Engineer: The target is a YhbY family RNA-binding protein from Thiotrichaceae, possibly one domain of it: MELTIQQKKKLKAIAHGLHPVVIIGQQGIKETIHEEIDNALSYHQLLKVKIIGEKQERDKLSILIAKKHHSKIIQSIGSIVVFYRRNEDKNDILKNKLKS

The starting design is an antibody Fv, numbered sequentially along each chain: VH: EVKLHQSGAELVNPGASVKISCKAPGYTLTDDFIEWVKQRPGHGLEWIGEIYIKDGDTNYNEKFKDKATFTADTSSNTAYMQLSSLTSDDSAVYYCAKNDLLYWGQGTTVTVSS VL: DIELTQSPSSMYASLGERVTITCKASQDIRKHLNWFQQKPGKSPKTLIYHTNLLADGVPSRFSGSGSGQDYSLIISSLEFEDMGIYYCLQDYDSPWTFGGGTKLELK

Folding the sequences together gives this model.
């Protein structure tokens, strides 16, 4: 479950080039948004989400998303949060086609 | 390793209440949900519900909404569960856990005397 | 509530054997299935989360698989320390629910 410092740095670097795939408002997270997040994490393993709201609300929603989707928060800057979840059925983006 | 510490075992009379504490010495719980879980001897595990420590927001399993009450004290970094109107069915080991059930307390045994 | 049915409820196995424990959900839970081990007198310990992701410090002989309603925990070569009770948990929908448990004993 824990990522090394180097793994986090690599994921942050990869995330820098991403644009937000999902935008979440202040209302609770709807089922369709959860499905979108799960599908994006399964397909990409790394997902940038924009959360609109006050800081305390954004922090809570970030924790709820991470918890619901069994993912890790890689970065949280302003309204942007980056989530990571390994998908064992796909190539490891930390290795990016590297032999293990 | 994060270790959650729970209050000690309780022997209580039917109809009474009990309050179980849960904290992580040396760690901040305020940005976490604390989960509460019941285990009766010879039975499986039951999720009671959860509390977000920072704002005190709670989600209860409907089965337990009239039995359990969660509170939190952010200044002491402690979560609490109160069980009310105790019956023999409430005799169990109660666990707190955090981080998606990754870290568990040692359990608190509650025994409701006959 | 989503119901989880574990099989078997108990079993005996020998050291070095491959052990498979199954968990069937009453509906699709989209891989939101976790596995726990509990030894006598101890708190549960997370083994697997999100169907097949190994928790930190868990030996690689443990693995998980499944999708939809059908999930499995696999121990590739049983060790003495693997005795205990195994539980599945779904966290797809509230309330979270556990399977009934599988007691694993050595022959």
């Amino acid at each position: 479950m824990e990522l090394t410092i180097q793994q986090k740095k690599k994921l942050k670097a990869i995330a820098h080039g991403l644009h937000p795939v999902v935008i979440i408002g202040q209302q609770g997270i709807k089922e369709t948004i959860h499905e979108e997040i799960d599908n994006a994490l399964s397909y990409h393993q790394l997902l940038k989400v924009k959360i609109i709201g006050e800081k305390q609300e954004r922090d809570k929603l970030s924790i709820l998303i991470a918890k619901k989707h069994h993912s890790k928060i890689i970065q949280s800057i302003g309204s942007i949060v980056v989530f990571y979840r390994r998908n064992e059925d796909k190539n490891d983006i930390l290795k990016n086609k590297l032999k293990s | 390793e994060v270790k959650l510490h729970q209050s000690g075992a309780e022997l209580v009379n039917p109809g009474a209440s009990v309050k179980i504490s849960c904290k992580a010495p040396g760690y901040t719980l305020t940005d976490d949900f604390i989960e509460w879980v019941k285990q009766r001897p010879g039975h499986g595990l039951e999720w009671i519900g959860e509390i977000y420590i920072k704002d005190g927001d709670t989600n209860y399993n409907e089965k337990f909404k009239d039995k359990a009450t969660f509170t939190a004290d952010t200044s002491s970094n402690t979560a609490y569960m109160q069980l009310s109107s105790l019956t023999s069915d409430d005799s169990a080991v109660y666990y707190c856990a955090k981080n998606d059930l990754l870290y568990w307390g040692q359990g608190t045994t509650v025994t409701v005397s006959s | 509530d989503i119901e989880l049915t574990q099989s078997p409820s108990s079993m005996y196995a020998s050291l070095g054997e491959r052990v498979t424990i199954t968990c069937k959900a009453s509906q699709d839970i989209r891989k939101h299935l976790n596995w726990f081990q509990q030894k006598p007198g101890k708190s549960p310990k997370t083994l697997i989360y999100h169907t097949n992701l190994l928790a930190d410090g868990v030996p690689s002989r443990f693995s998980g698989s499944g999708s939809g309603q059908d999930y499995s925990l696999i121990i590739s070569s049983l060790e003495f320390e693997d005795m205990g009770i195994y539980y599945c948990l779904q966290d797809y929908d509230s309330p979270w629910t556990f399977g009934g448990g599988t007691k694993l004993e050595l022959k």

How does it sit?

Analyst: All the structures and binding effects here are computed, not measured. The heavy chain meets a target helix, with Phe33 against the target's Ile63, Leu64 and Lys67. Heavy-chain Asp55 and Asp57 form salt bridges with target Lys60, while heavy-chain Glu35, Glu50 and Asp100 pair with target Lys67. Light-chain His32, His50 and Asp91 surround target His70, and light-chain Arg30 pairs with target Asp38.

Engineer: Which way does binding move with heavy-chain D55E?

Analyst: Sharply downward in the prediction. Asp55 in CDR-H2 pairs with target Lys60. Glutamate keeps the charge and adds a methylene, but the variant has no reliable pose, so contacts cannot explain the drop.

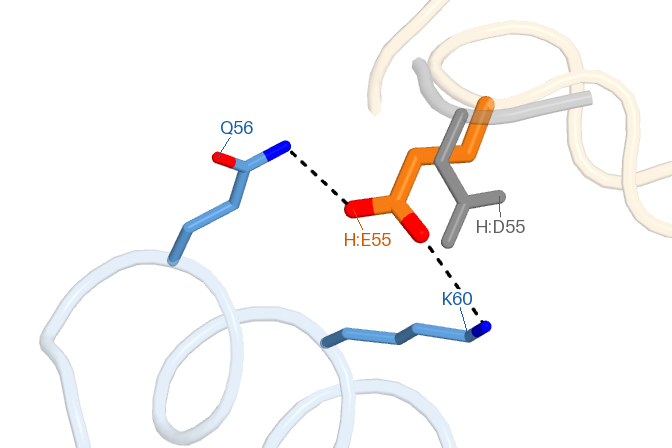
Heavy-chain D55E beside target Gln56 and Lys60, with the old side chain gray, the new one orange and target residues blue. In every panel, a dashed line is a polar contact in that particular model; only those that persist from model to model count as bonds in the text.

Engineer: Is the variant with heavy-chain D31Q and light-chain N52Y a worse binder?

Analyst: No, it is predicted to be better, and becomes the reference. In CDR-H1, Gln31 rests against target Ile63, which Asp31 only grazes. In CDR-L2, Asn52 touches target Glu88, whereas Tyr52 lies along target Arg86, Asn87 and Glu88 and hydrogen-bonds to the Arg86 backbone. The added coverage may outweigh losing the contacts of light-chain Lys31 with target Asp89 and light-chain Leu53 with target Arg86. Either edit could be responsible.

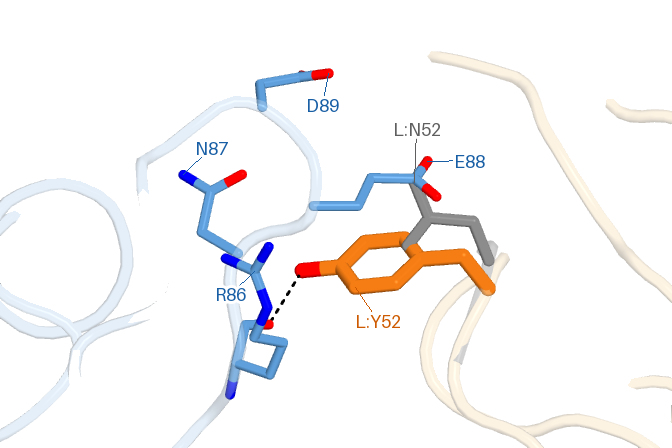
Light-chain N52Y with target Arg86, Asn87, Glu88 and Asp89.

Engineer: Do light-chain N34H and L53E make binding tighter or looser?

Analyst: Much looser, as modelled. Asn34 in CDR-L1 just brushes target His70, and Leu53 in CDR-L2 skims target His70, Arg85 and Arg86. Added bulk or charge might disturb this area, but the variant's placement is too uncertain to tell.

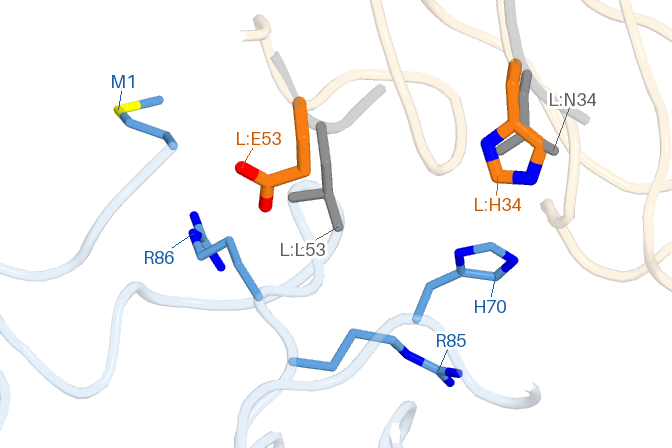
Light-chain L53E and N34H near target His70, Arg85 and Arg86.

Engineer: Does the variant with light-chain Y52W and W96Y lose affinity?

Analyst: Yes, the predicted loss is large, and no dependable pose emerges. Tryptophan lacks the hydroxyl of Tyr52, which may matter for the bond to the target's Arg86 backbone. Trp96 in CDR-L3 hardly meets target Lys67, but could support neighboring loops.

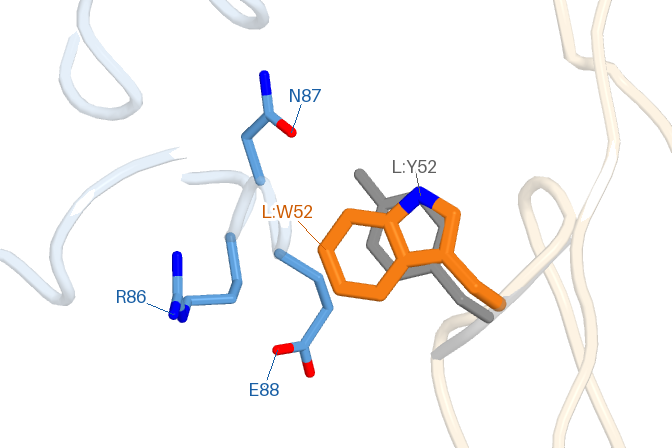
Light-chain Y52W beside target Arg86, Asn87 and Glu88.

Engineer: Where does binding go with light-chain R30M and Y92G?

Analyst: Far downward in the model, with no trustworthy pose. Methionine cannot reproduce Arg30's salt bridge to target Asp38 or its hydrogen bond to target Asn39. Tyr92 bonds to target Lys68 through its backbone, which glycine retains, though glycine might make CDR-L3 too flexible.

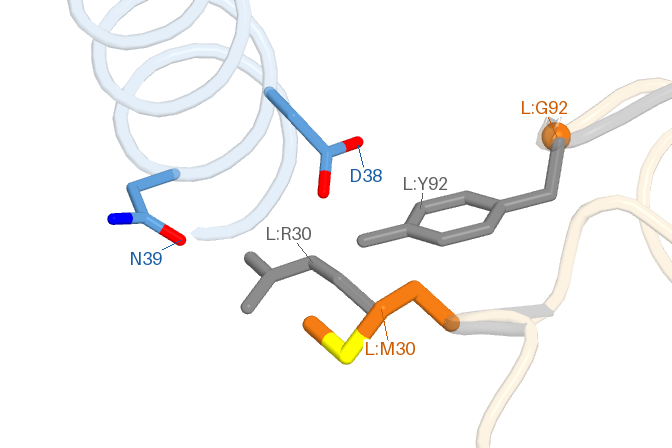
Light-chain R30M and Y92G, overlaid on the earlier pose, with target Asp38 and Asn39.

Engineer: Is binding worse with heavy-chain F33L and light-chain L53T?

Analyst: Yes, it is computed to be far worse. Phe33 covers target Ile63, Leu64 and Lys67, and leucine offers less surface for that job. Threonine also shortens light-chain position 53, whose contacts are faint. With the pose unresolved, neither edit can be singled out.

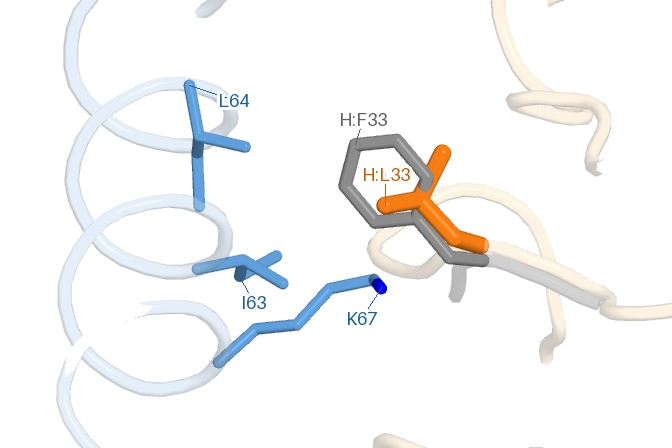
Heavy-chain F33L, superimposed on the earlier pose, with target Ile63, Leu64 and Lys67.

Engineer: On the current reference, is heavy-chain D55E tighter or looser?

Analyst: Looser, by prediction. Glu55 keeps the salt bridge to target Lys60 and adds a hydrogen bond to target Gln56. However, it no longer nestles against Lys60, and heavy-chain Lys54 loses contact with Gln56. Since this edit fares poorly on both backgrounds, the shorter acid seems to fit better.

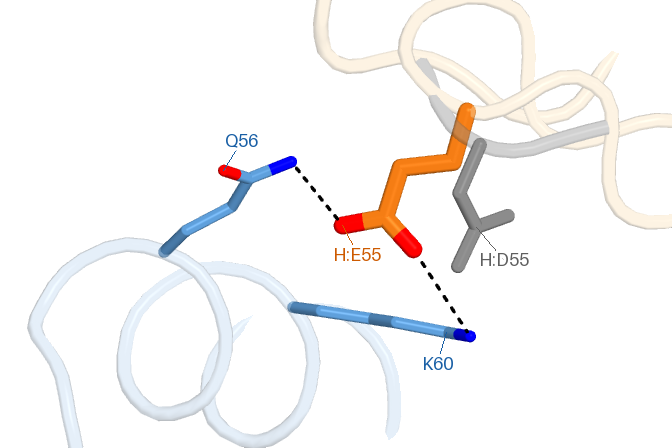
Heavy-chain D55E with target Gln56 and Lys60.

Engineer: Do heavy-chain E35I and Y52M cost affinity?

Analyst: Yes, predicted affinity falls. Ile35 gives up the salt bridge to target Lys67 and scarcely reaches it. Met52 keeps tyrosine's contact with target Lys60 but not with Ile63. Heavy-chain Gln31 and Lys54 also lose their target contacts. Both charge pairing and packing plausibly suffer.

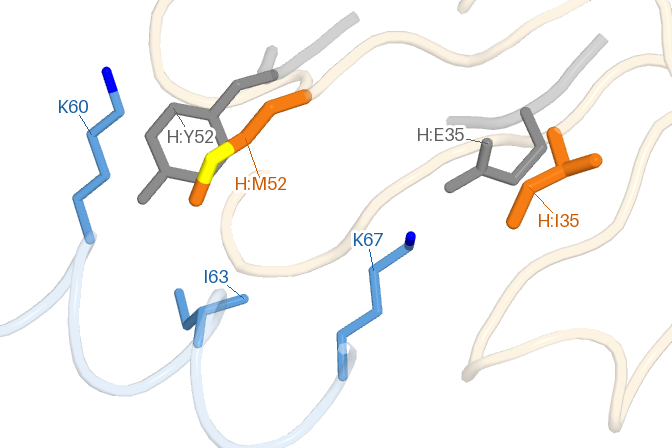
Heavy-chain Y52M and E35I with target Lys60, Ile63 and Lys67.

Engineer: Which direction does binding take with heavy-chain D100Y and light-chain N34S?

Analyst: Upward in the prediction, making this the reference. In CDR-H3, Tyr100 gives up aspartate's salt bridge to target Lys67 but lies against both Lys67 and His70. Other heavy-chain acids can still pair with that lysine, so a ring may be more useful here. Light-chain Ser34 drops a faint touch on target His70, and heavy-chain Gln31 leaves target Ile63. The two edits' contributions cannot be separated.

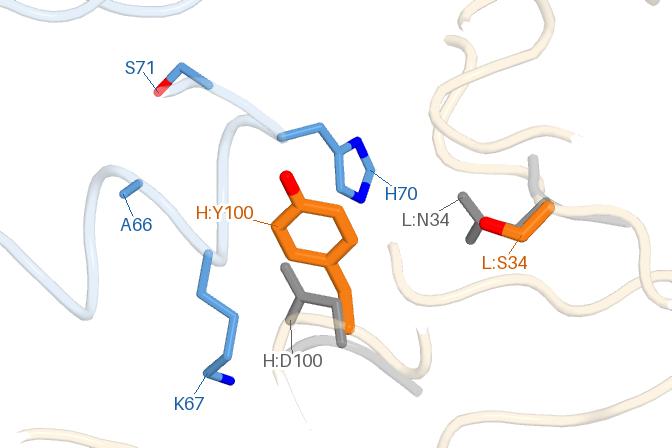
Heavy-chain D100Y and light-chain N34S near target Lys67 and His70.

Engineer: Is the variant with heavy-chain Y100Q and light-chain R30H worse?

Analyst: Yes, its modelled binding is weaker. Gln100 still touches target Lys67 but not His70, and the shorter, mostly neutral His30 loses arginine's bonds to target Asp38 and Asn39. Light-chain Trp96 gains contact with target Lys67, apparently too little to compensate.

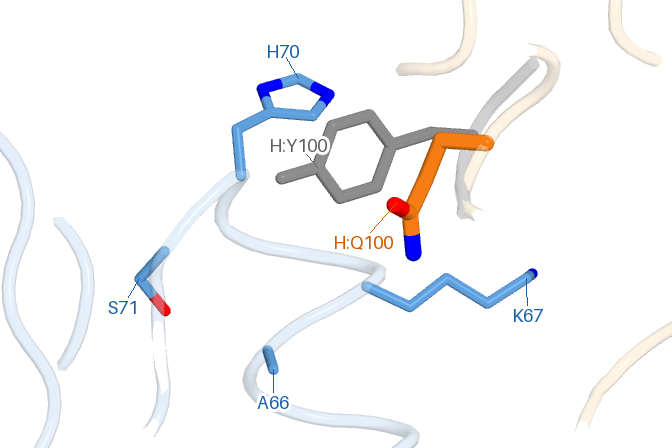
Heavy-chain Y100Q near target Lys67 and His70.

Engineer: Are light-chain H32Y and L54I tightening or loosening?

Analyst: Together they tighten predicted binding and give the new reference. His32 in CDR-L1 bonds to the target's Lys68 backbone and touches His70. Tyr32 instead hydrogen-bonds to target Asp38, His69 and Arg85, and lies against Asp38, His69 and His70. A longer ring with a hydroxyl seems suited to this polar patch. Position 54 only grazes target Met1 either way, but light-chain Tyr49 gains a bond to the Met1 backbone, so Tyr32 may not account for everything.

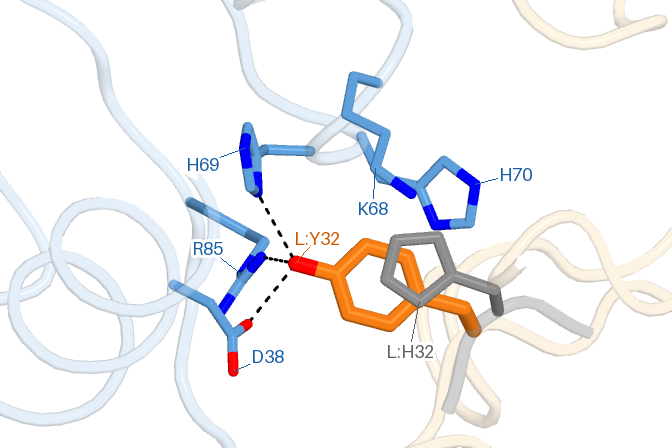
Light-chain H32Y among target Asp38, Lys68, His69, His70 and Arg85.

Engineer: Does light-chain Y92W lose affinity?

Analyst: No, it gains predicted affinity and is carried forward. Trp92 preserves the backbone hydrogen bond to target Lys68 and adds packing against target His34, Glu35 and Lys68. This edit comes alone, and the broad indole probably helps by covering helix surface that tyrosine misses.

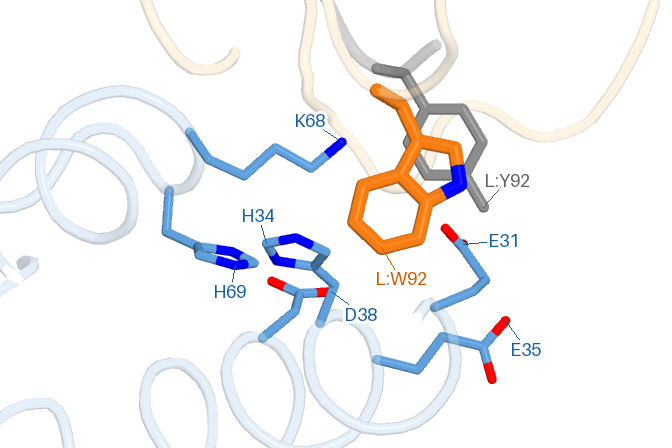
Light-chain Y92W with target His34, Glu35 and Lys68.

Engineer: How does binding move with heavy-chain Y52W?

Analyst: Downward, as computed. Tyr52 here touches target Lys60, while Trp52 also reaches Ile63, and light-chain Asp56 and Asp91 gain hydrogen bonds. Yet heavy-chain Asp55 stops packing against target Lys60, and light-chain Trp92 against target Lys68. The larger ring may shift the fit, though the contacts give no clear explanation.

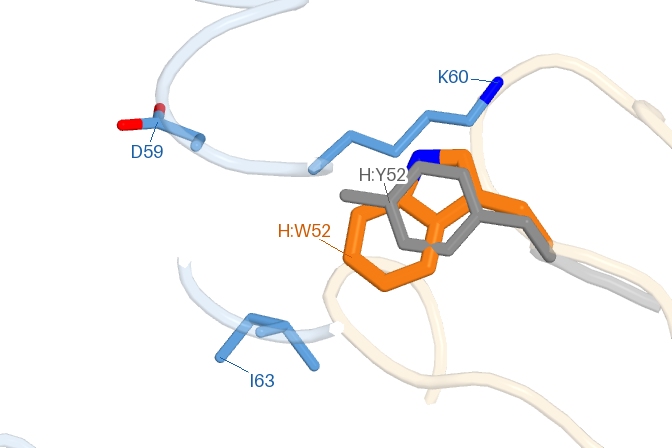
Heavy-chain Y52W with target Asp59, Lys60 and Ile63.

Engineer: Is light-chain D91R worse than the reference?

Analyst: Yes, far worse in the prediction. Asp91 in CDR-L3 sits against target His70 and hydrogen-bonds to it. Arg91 still bonds to His70 and reaches the target's Lys67 backbone, but the His70 packing goes, as does that of light-chain Trp92 on target Lys68. A long positive side chain probably suits this lysine-rich spot poorly.

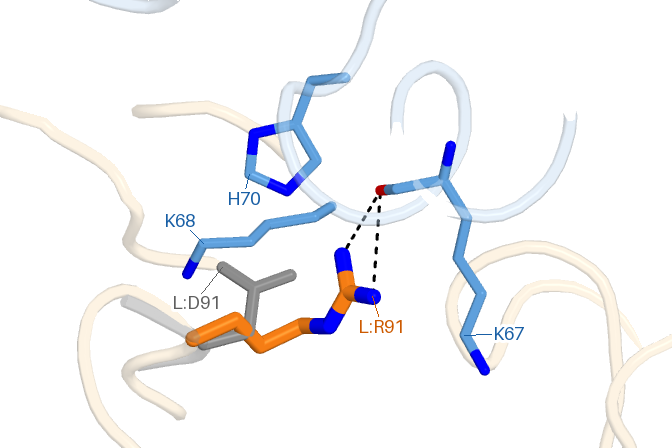
Light-chain D91R with target Lys67, Lys68 and His70.

Engineer: Is the variant with heavy-chain D55F and light-chain D56E tighter or looser?

Analyst: It is expected to be looser. Phe55 trades the salt bridge to target Lys60 for contact with Gln56, while heavy-chain Phe33 and Lys54 lose packing on those target residues. Light-chain Asp56 touches target Met1 and Glu2 and bonds to the Glu2 backbone despite their like charges, whereas Glu56 barely reaches either. Both losses could contribute.

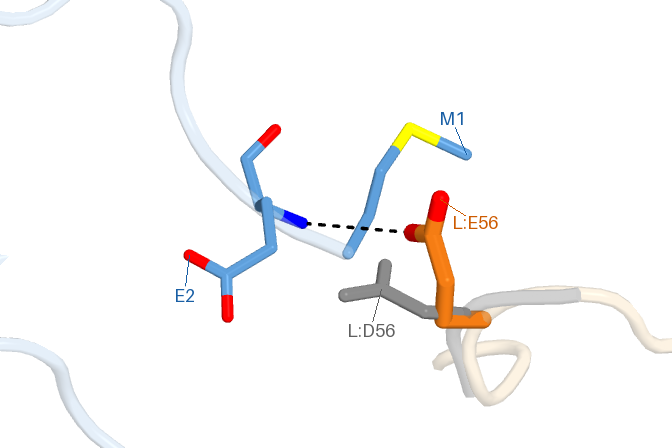
Light-chain D56E beside target Met1 and Glu2.

Engineer: Do heavy-chain Y100D and light-chain R30E lose affinity?

Analyst: Yes, predicted affinity drops steeply, and the pose changes. Asp100 still contacts target Lys67 and His70, now with hydrogen bonds. Glu30 abandons target Asp38 and Asn39 and pairs with target Lys8. Repulsion from Asp38 is a plausible cause, since earlier references accommodate heavy-chain Asp100, but it is not isolated.

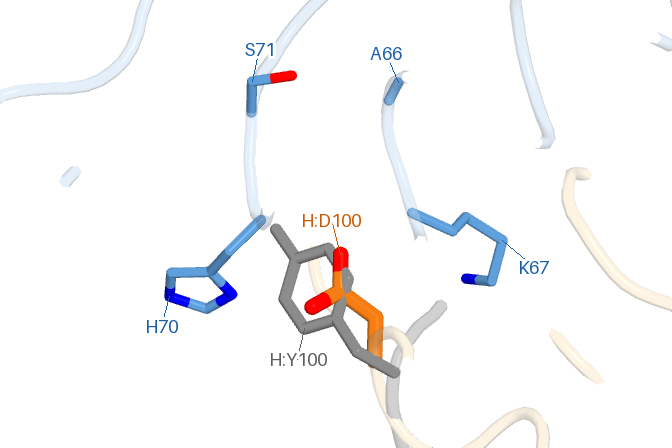
Heavy-chain Y100D near target Lys67 and His70.

Engineer: Which design is best overall?

Analyst: The one carrying heavy-chain D31Q and D100Y with light-chain H32Y, N34S, N52Y, L54I and Y92W. It is predicted to bind far better than the start, with a confidently modelled interface: VH: EVKLHQSGAELVNPGASVKISCKAPGYTLTQDFIEWVKQRPGHGLEWIGEIYIKDGDTNYNEKFKDKATFTADTSSNTAYMQLSSLTSDDSAVYYCAKNYLLYWGQGTTVTVSS VL: DIELTQSPSSMYASLGERVTITCKASQDIRKYLSWFQQKPGKSPKTLIYHTYLIADGVPSRFSGSGSGQDYSLIISSLEFEDMGIYYCLQDWDSPWTFGGGTKLELK

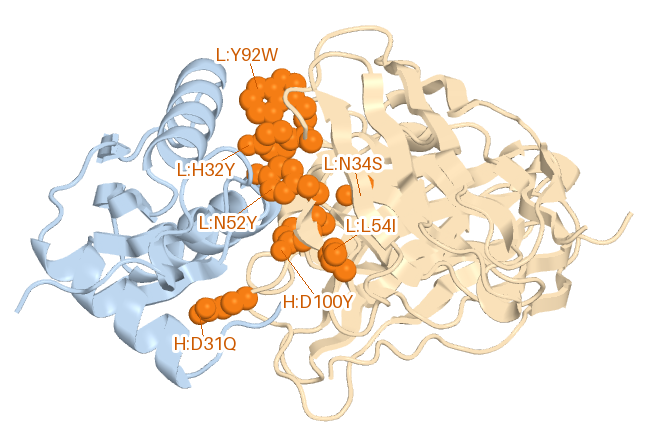
The final complex, with the target pale blue, the binder pale orange and side chains that differ from the start as orange spheres.

Engineer: What does this target want from a binder?

Analyst: The predictions favor matched charges surrounded by aromatic packing. On the heavy chain, that means Asp55 and Asp57 at target Lys60, Glu35 and Glu50 at target Lys67, Phe33 and Tyr52 along that helix, and Tyr100 spanning target Lys67 and His70. On the light chain, it means Arg30 at target Asp38, Tyr32 and Asp91 around target His70, Tyr52 along the target's Arg86 to Glu88, and Trp92 against the target's His34, Glu35 and Lys68.

The clearest things to avoid are a longer acid at heavy-chain 55, tryptophan at heavy-chain 52 and arginine at light-chain 91. Replacing light-chain Arg30 or heavy-chain Phe33 or Glu35 also looks unfavorable, though that evidence comes only from paired edits. Added bulk or hydrogen bonds appear to pay only when neighboring contacts are largely preserved.